Researcher: The target is a putative beta-lactamase-inhibitor-like PepSY-like domain-containing protein from Alistipes.

Target sequence: MKRFWIALLGAGLFATAAFAGGDEVPVRMHELPDAAKTLVKKYFHDIEVVSATMEKGVAPSYEVKLADGTKIDFDARGEWTDVERPGGVVPDGLIPQPILKFVAANYPGRHVRGVERDGRNHEITLDNGLELKFNRRFRLVETDH

Starting minibinder: DEREQLIAYLKQIFKFLEDLYYYRIKQPPEEEEENEEEEEEIEELIKKKIEILKKIIEKLMAQ

Modeller: All structures and outcomes here are computed, not measured.

Researcher: What do E43S and K54Y, both in the binder's second helix, do?

Modeller: Predicted affinity decreases sharply. E43 forms salt bridges with target R120 and R136, and K54 rests against target V58. The variant cannot be placed reliably, so its contacts are unknown. The starting design remains the parent sequence.

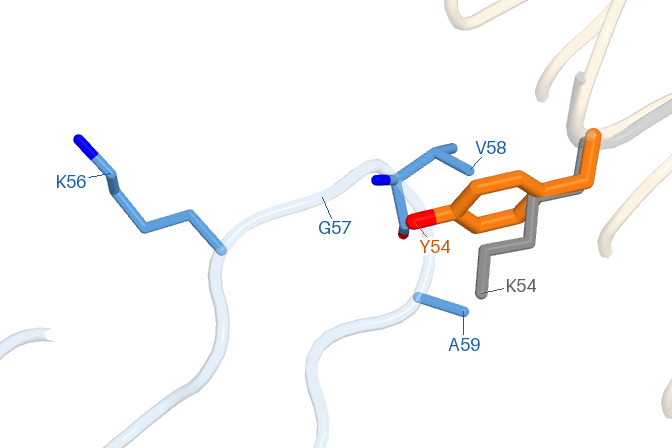
K54Y overlaid on the earlier pose near target K56, G57, V58 and A59, with the old side chain gray, the new orange and the target blue. These views use one predicted model apiece and draw its polar contacts as dashes; the text counts only contacts that most of the models share.

Researcher: And Y22H in the first helix, with E58N in the second?

Modeller: This design is predicted to bind more tightly and becomes the parent sequence. Position 22 stays against target R77 and hydrogen-bonds to it instead of target D75. N58 keeps the hydrogen bond to the backbone of target V58 and adds contact with target G57. Either swap could be responsible.

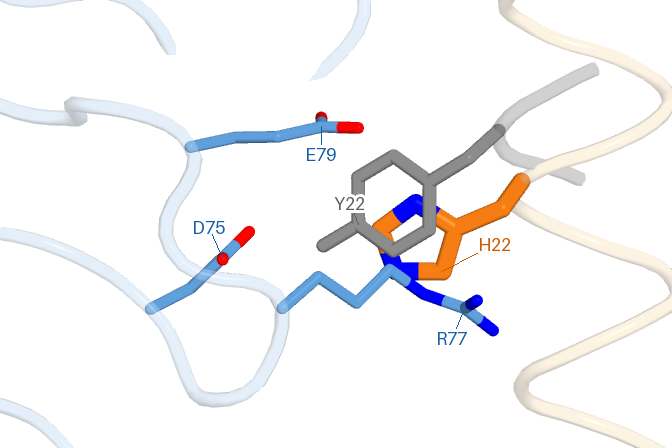
Y22H with target D75, R77 and E79.

Researcher: What about E36D in the second helix?

Modeller: Predicted affinity increases greatly, and the swap is kept. The shorter acid retains the salt bridge to target R137 and contact with target R136, but stops lying against R137. Binder E33 now does so, while binder K54 engages target A59. The shorter side chain may let its neighbors fit better.

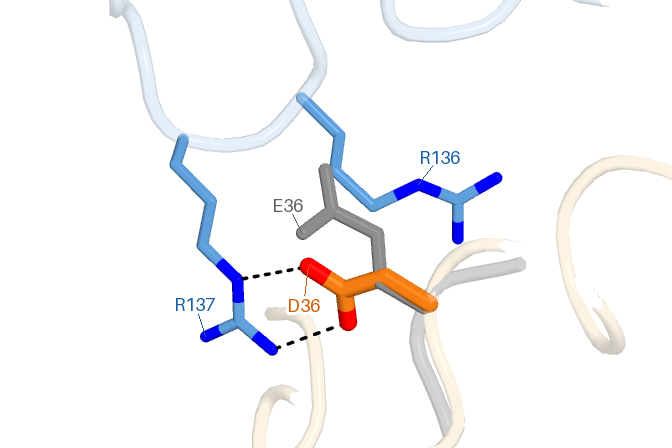
E36D with target R136 and R137, the old binder overlaid on the new pose.

Researcher: How do E18Q in the first helix and K47R in the second fare?

Modeller: The calculation strongly disfavors them. Position 18 is peripheral either way, and R47 preserves the salt bridge to target D118. Binder K54 and N58 lose packing with target A59 and G57, respectively, which may contribute.

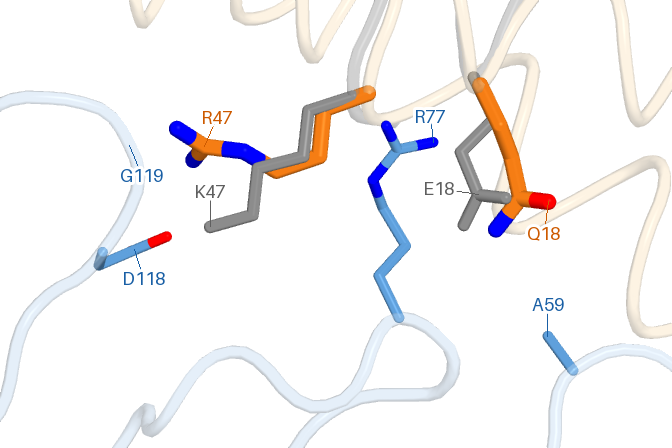
K47R and E18Q with target A59, R77, D118 and G119.

Researcher: And E30S, in the binder's loop?

Modeller: Predicted binding is about the same, so the parent sequence stands. The hydrogen bond to target R137 comes from this residue's backbone, which serine supplies equally well.

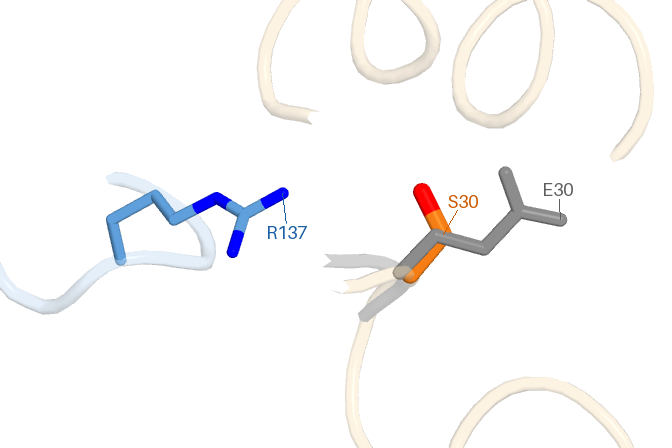
E30S with target R137.

Researcher: What does P28W do in that loop?

Modeller: It is expected to give a much weaker binder. Proline only grazes target R120, whereas tryptophan meets target F138 and hydrogen-bonds to the backbone of target R136. However, binder Q27 and E30 lose their backbone hydrogen bonds to the target, and binder E39 its salt bridge. Rigid proline may hold the loop in shape.

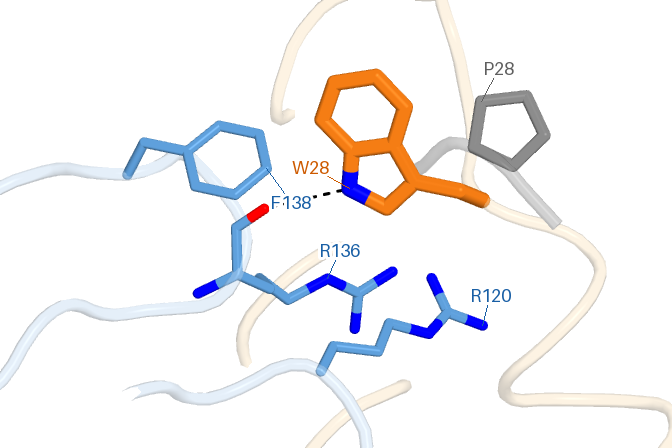
P28W with target R120, R136 and F138.

Researcher: What about E18D, with E51K in the second helix?

Modeller: Predicted affinity hardly moves, and neither is kept. D18 turns a glancing contact with target R77 into a salt bridge, with no evident net benefit. Position 51 has no lasting target contact with either charge.

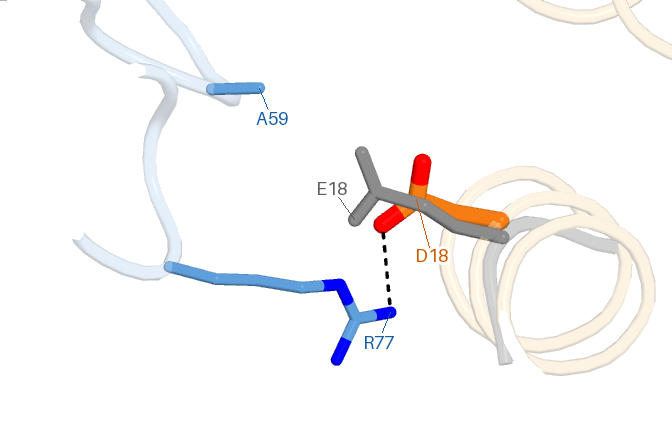
E18D with target A59 and R77.

Researcher: And E43P?

Modeller: By the model, this design is far less likely to bind. The salt bridges to target R120 and R136 vanish, and binder R24, I25 and E33 also lose contacts. Besides removing the charge, proline probably distorts the helix.

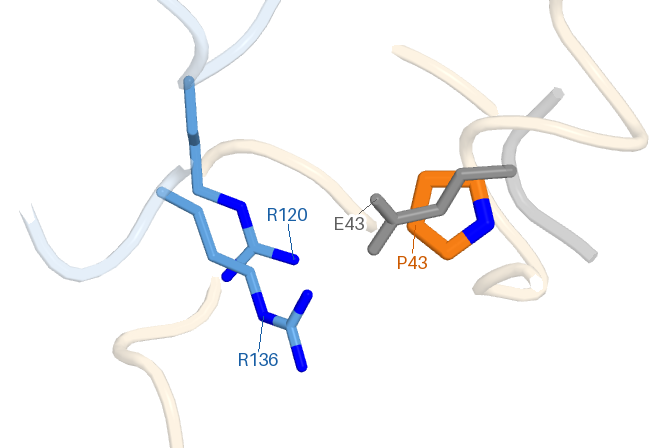
E43P with target R120 and R136.

Researcher: How does D19S in the first helix compare?

Modeller: It leaves predicted affinity about level and is not adopted. The salt bridge to target R77 goes, but the binder shifts, bringing its P29 against target R136 and its E40 into a hydrogen bond with target N121. These may compensate, although binder R24 also nears the like charge of target R120.

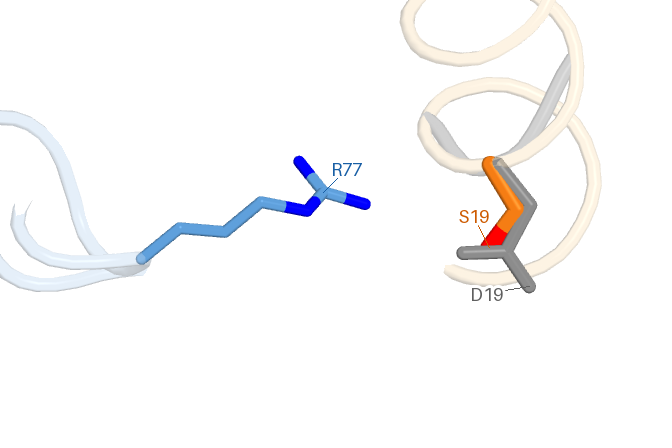
D19S with target R77, the old binder overlaid on the new pose.

Researcher: What about P28R, with E33S in the second helix?

Modeller: The design is predicted to bind much more weakly. R28 hydrogen-bonds to the backbone of target R136 but puts positive charge beside target R120. S33 gives up a salt bridge to target R139 and most contact with target R137. Both swaps plausibly suit this basic patch poorly, despite new contacts from binder E31 and E32.

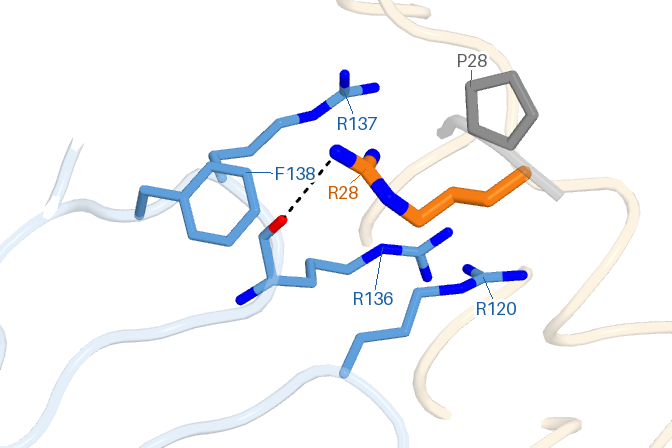
P28R with target R120, R136, R137 and F138.

Researcher: And K26H, at the end of the first helix, with E30S?

Modeller: The calculation favors this pair, which joins the parent sequence. Position 26 still only brushes target E79, and position 30 keeps its backbone bond to target R137, so the contacts don't explain the gain. E30S alone is neutral, which points to H26 or the combination.

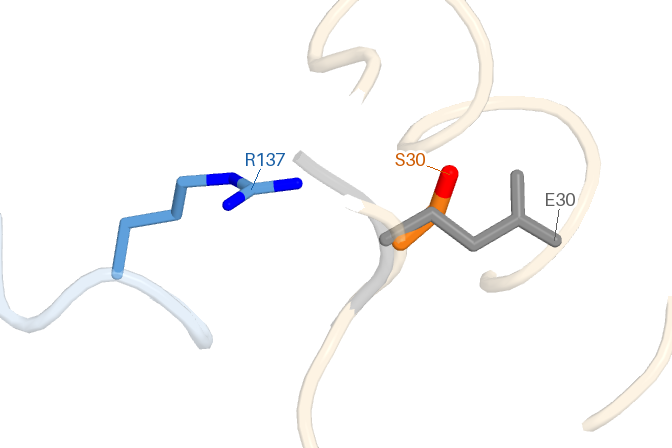
E30S with target R137.

Researcher: What do E18L and I25M do in the first helix?

Modeller: Predicted affinity decreases. In the current parent sequence, E18 forms a salt bridge with target R77, which leucine cannot make. M25 lies against target G119 and R120 as isoleucine does. The lost charge is a plausible cause, but the swaps aren't separated.

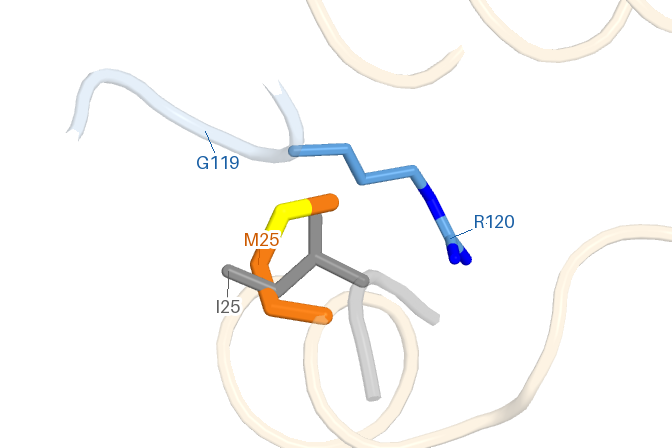
I25M with target G119 and R120.

Researcher: And I25L with K54Y?

Modeller: This is expected to be a weaker binder. L25 keeps the contacts with target G119 and R120, while Y54 reaches beyond target V58 to target F14 and A59. The contacts give no clear reason for the decline.

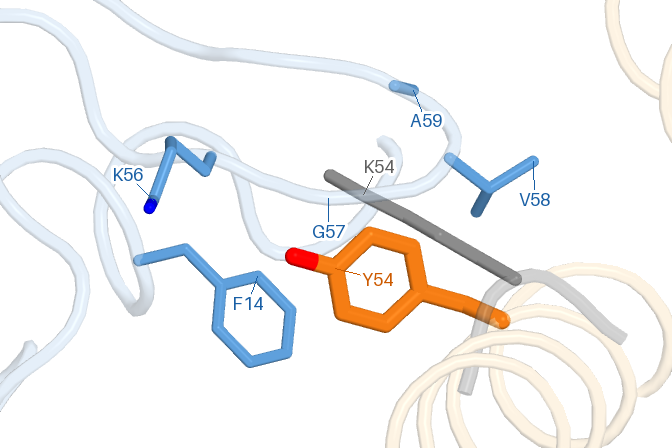
K54Y with target F14, K56, G57, V58 and A59.

Researcher: What about I57L, late in the second helix?

Modeller: The calculation has no real preference, so I57 stays. Either hydrophobic side chain covers target V58, although binder K11 loses its contact there.

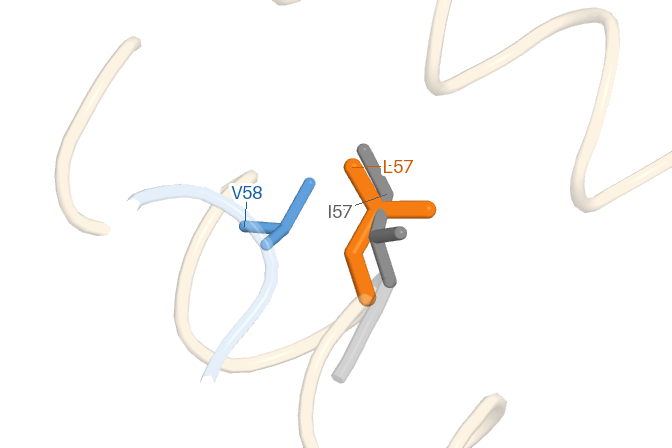
I57L with target V58.

Researcher: How do E33K and E39N, in the same helix, fare?

Modeller: Binding becomes far less likely, by the model. K33 lets go of target R137 and R139, and N39 loses the salt bridge to target R136, although binder D36 gains one there. Removing two acids and adding a base probably spoils the charge match with these arginines.

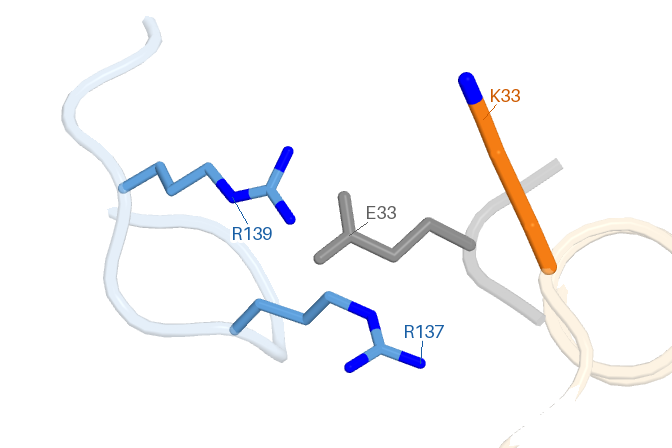
E33K with target R137 and R139.

Researcher: And Y21M in the first helix, with E37L in the second?

Modeller: The design is predicted to bind more weakly. Y21 skims target D118 and G119, whereas M21 makes no persistent contact, and neither does either residue at 37. The effect may be indirect: despite gains elsewhere, binder I25 and E43 no longer nestle against target R120.

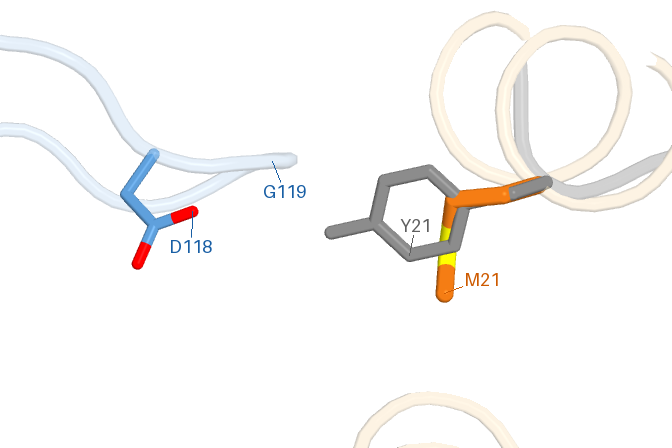
Y21M with target D118 and G119.

Researcher: What does Q27K do in the loop?

Modeller: Predicted affinity is essentially unchanged, and Q27 stays. Binder E43 loses packing with target R120, but position 27 still bonds to that arginine through its backbone, which may explain the tolerance.

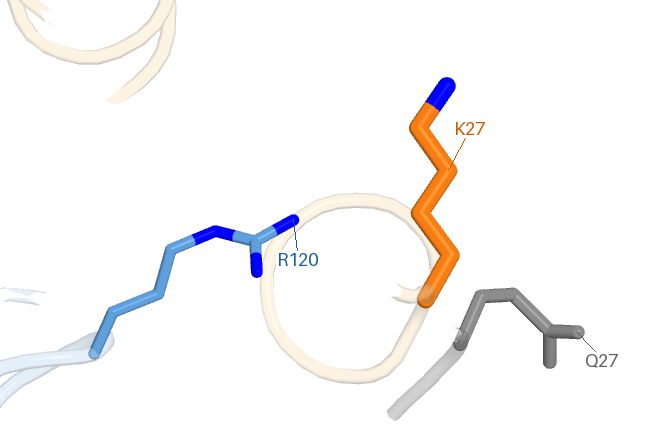
Q27K with target R120.

Researcher: What about H22Y and D36E, which restore starting residues?

Modeller: Predicted affinity decreases steeply. Tyrosine lacks the hydrogen bond that H22 now makes to target E79. E36 adds a salt bridge to target R136 and again lies against target R137, while binder E33 loses that packing and binder E18 its salt bridge. This fits the earlier preference for aspartate, though both swaps may contribute.

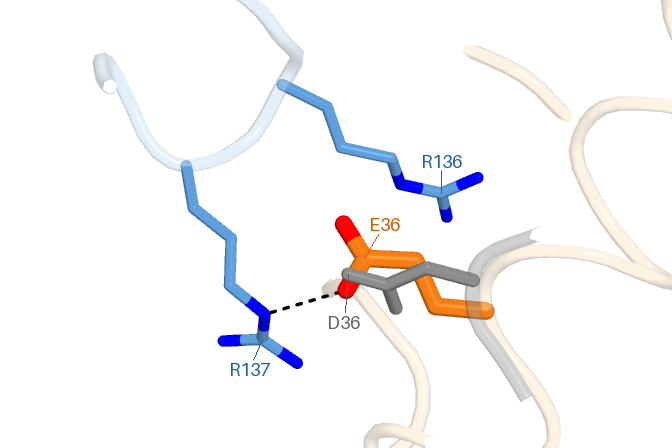
D36E with target R136 and R137.

Researcher: And S30T, with E40D in the second helix?

Modeller: The design is about as likely to bind, by the model, and is not kept. T30 preserves the backbone bond to target R137. D40 forms a salt bridge with target R136, which E40 scarcely reaches, yet the pair brings no clear gain.

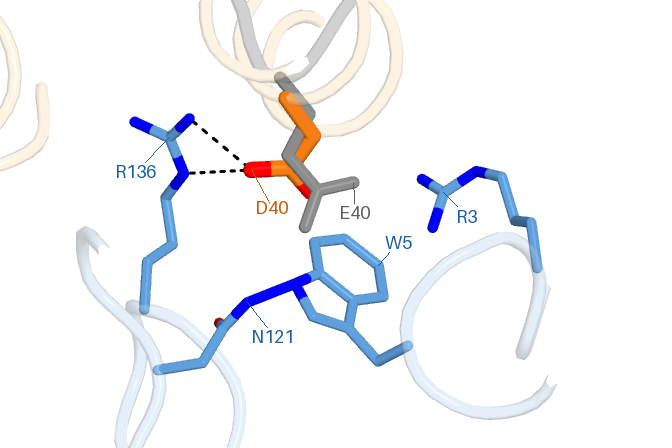
E40D with target R3, W5, N121 and R136.

Researcher: Which design is best overall?

Modeller: The one carrying Y22H, K26H, E30S, E36D and E58N, which is predicted to bind far more tightly than the start.

Its sequence: DEREQLIAYLKQIFKFLEDLYHYRIHQPPSEEEENDEEEEEIEELIKKKIEILKKIINKLMAQ

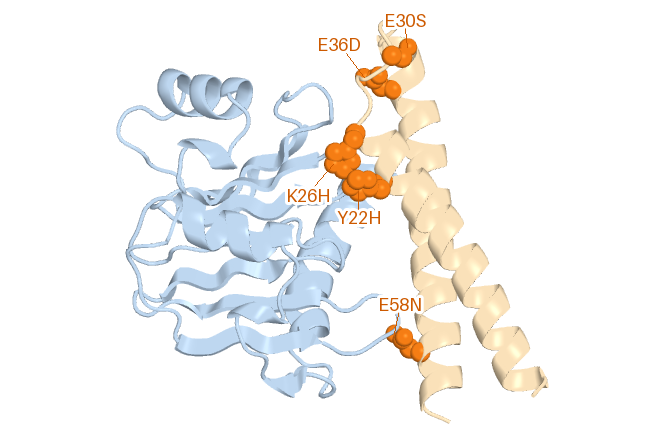
The final complex, with the target pale blue, the binder pale orange and the changed side chains as orange spheres.

Researcher: What does this target want from a binder?

Modeller: The predictions favor acids facing its arginines: binder E33 at target R139, D36 at target R137, E39 at target R136, and E43 at target R120 and R136. Length matters too, since aspartate at 36 is the one gain traced to a single swap. Binder E18, D19 and H22 surround target R77, though D19 can give way to serine. Binder H22 also hydrogen-bonds to target E79, and binder K47 pairs with target D118.

The binder's loop holds target R120 and R137 through its backbone, so positions 27 and 30 tolerate the polar replacements tried, while proline is preferred at 28. Binder I25 supplies a hydrophobic contact with target G119 and R120. Target V58 is enclosed by the binder's hydrophobic F14 and I57 along with its K11 and K54, while binder N58 adds a hydrogen bond.

The predictions disfavor tryptophan at 28, proline at 43, and the designs that remove acids at 33, 39 or 43. Extra contacts from a larger side chain are not enough to raise predicted affinity, particularly when neighboring residues lose theirs.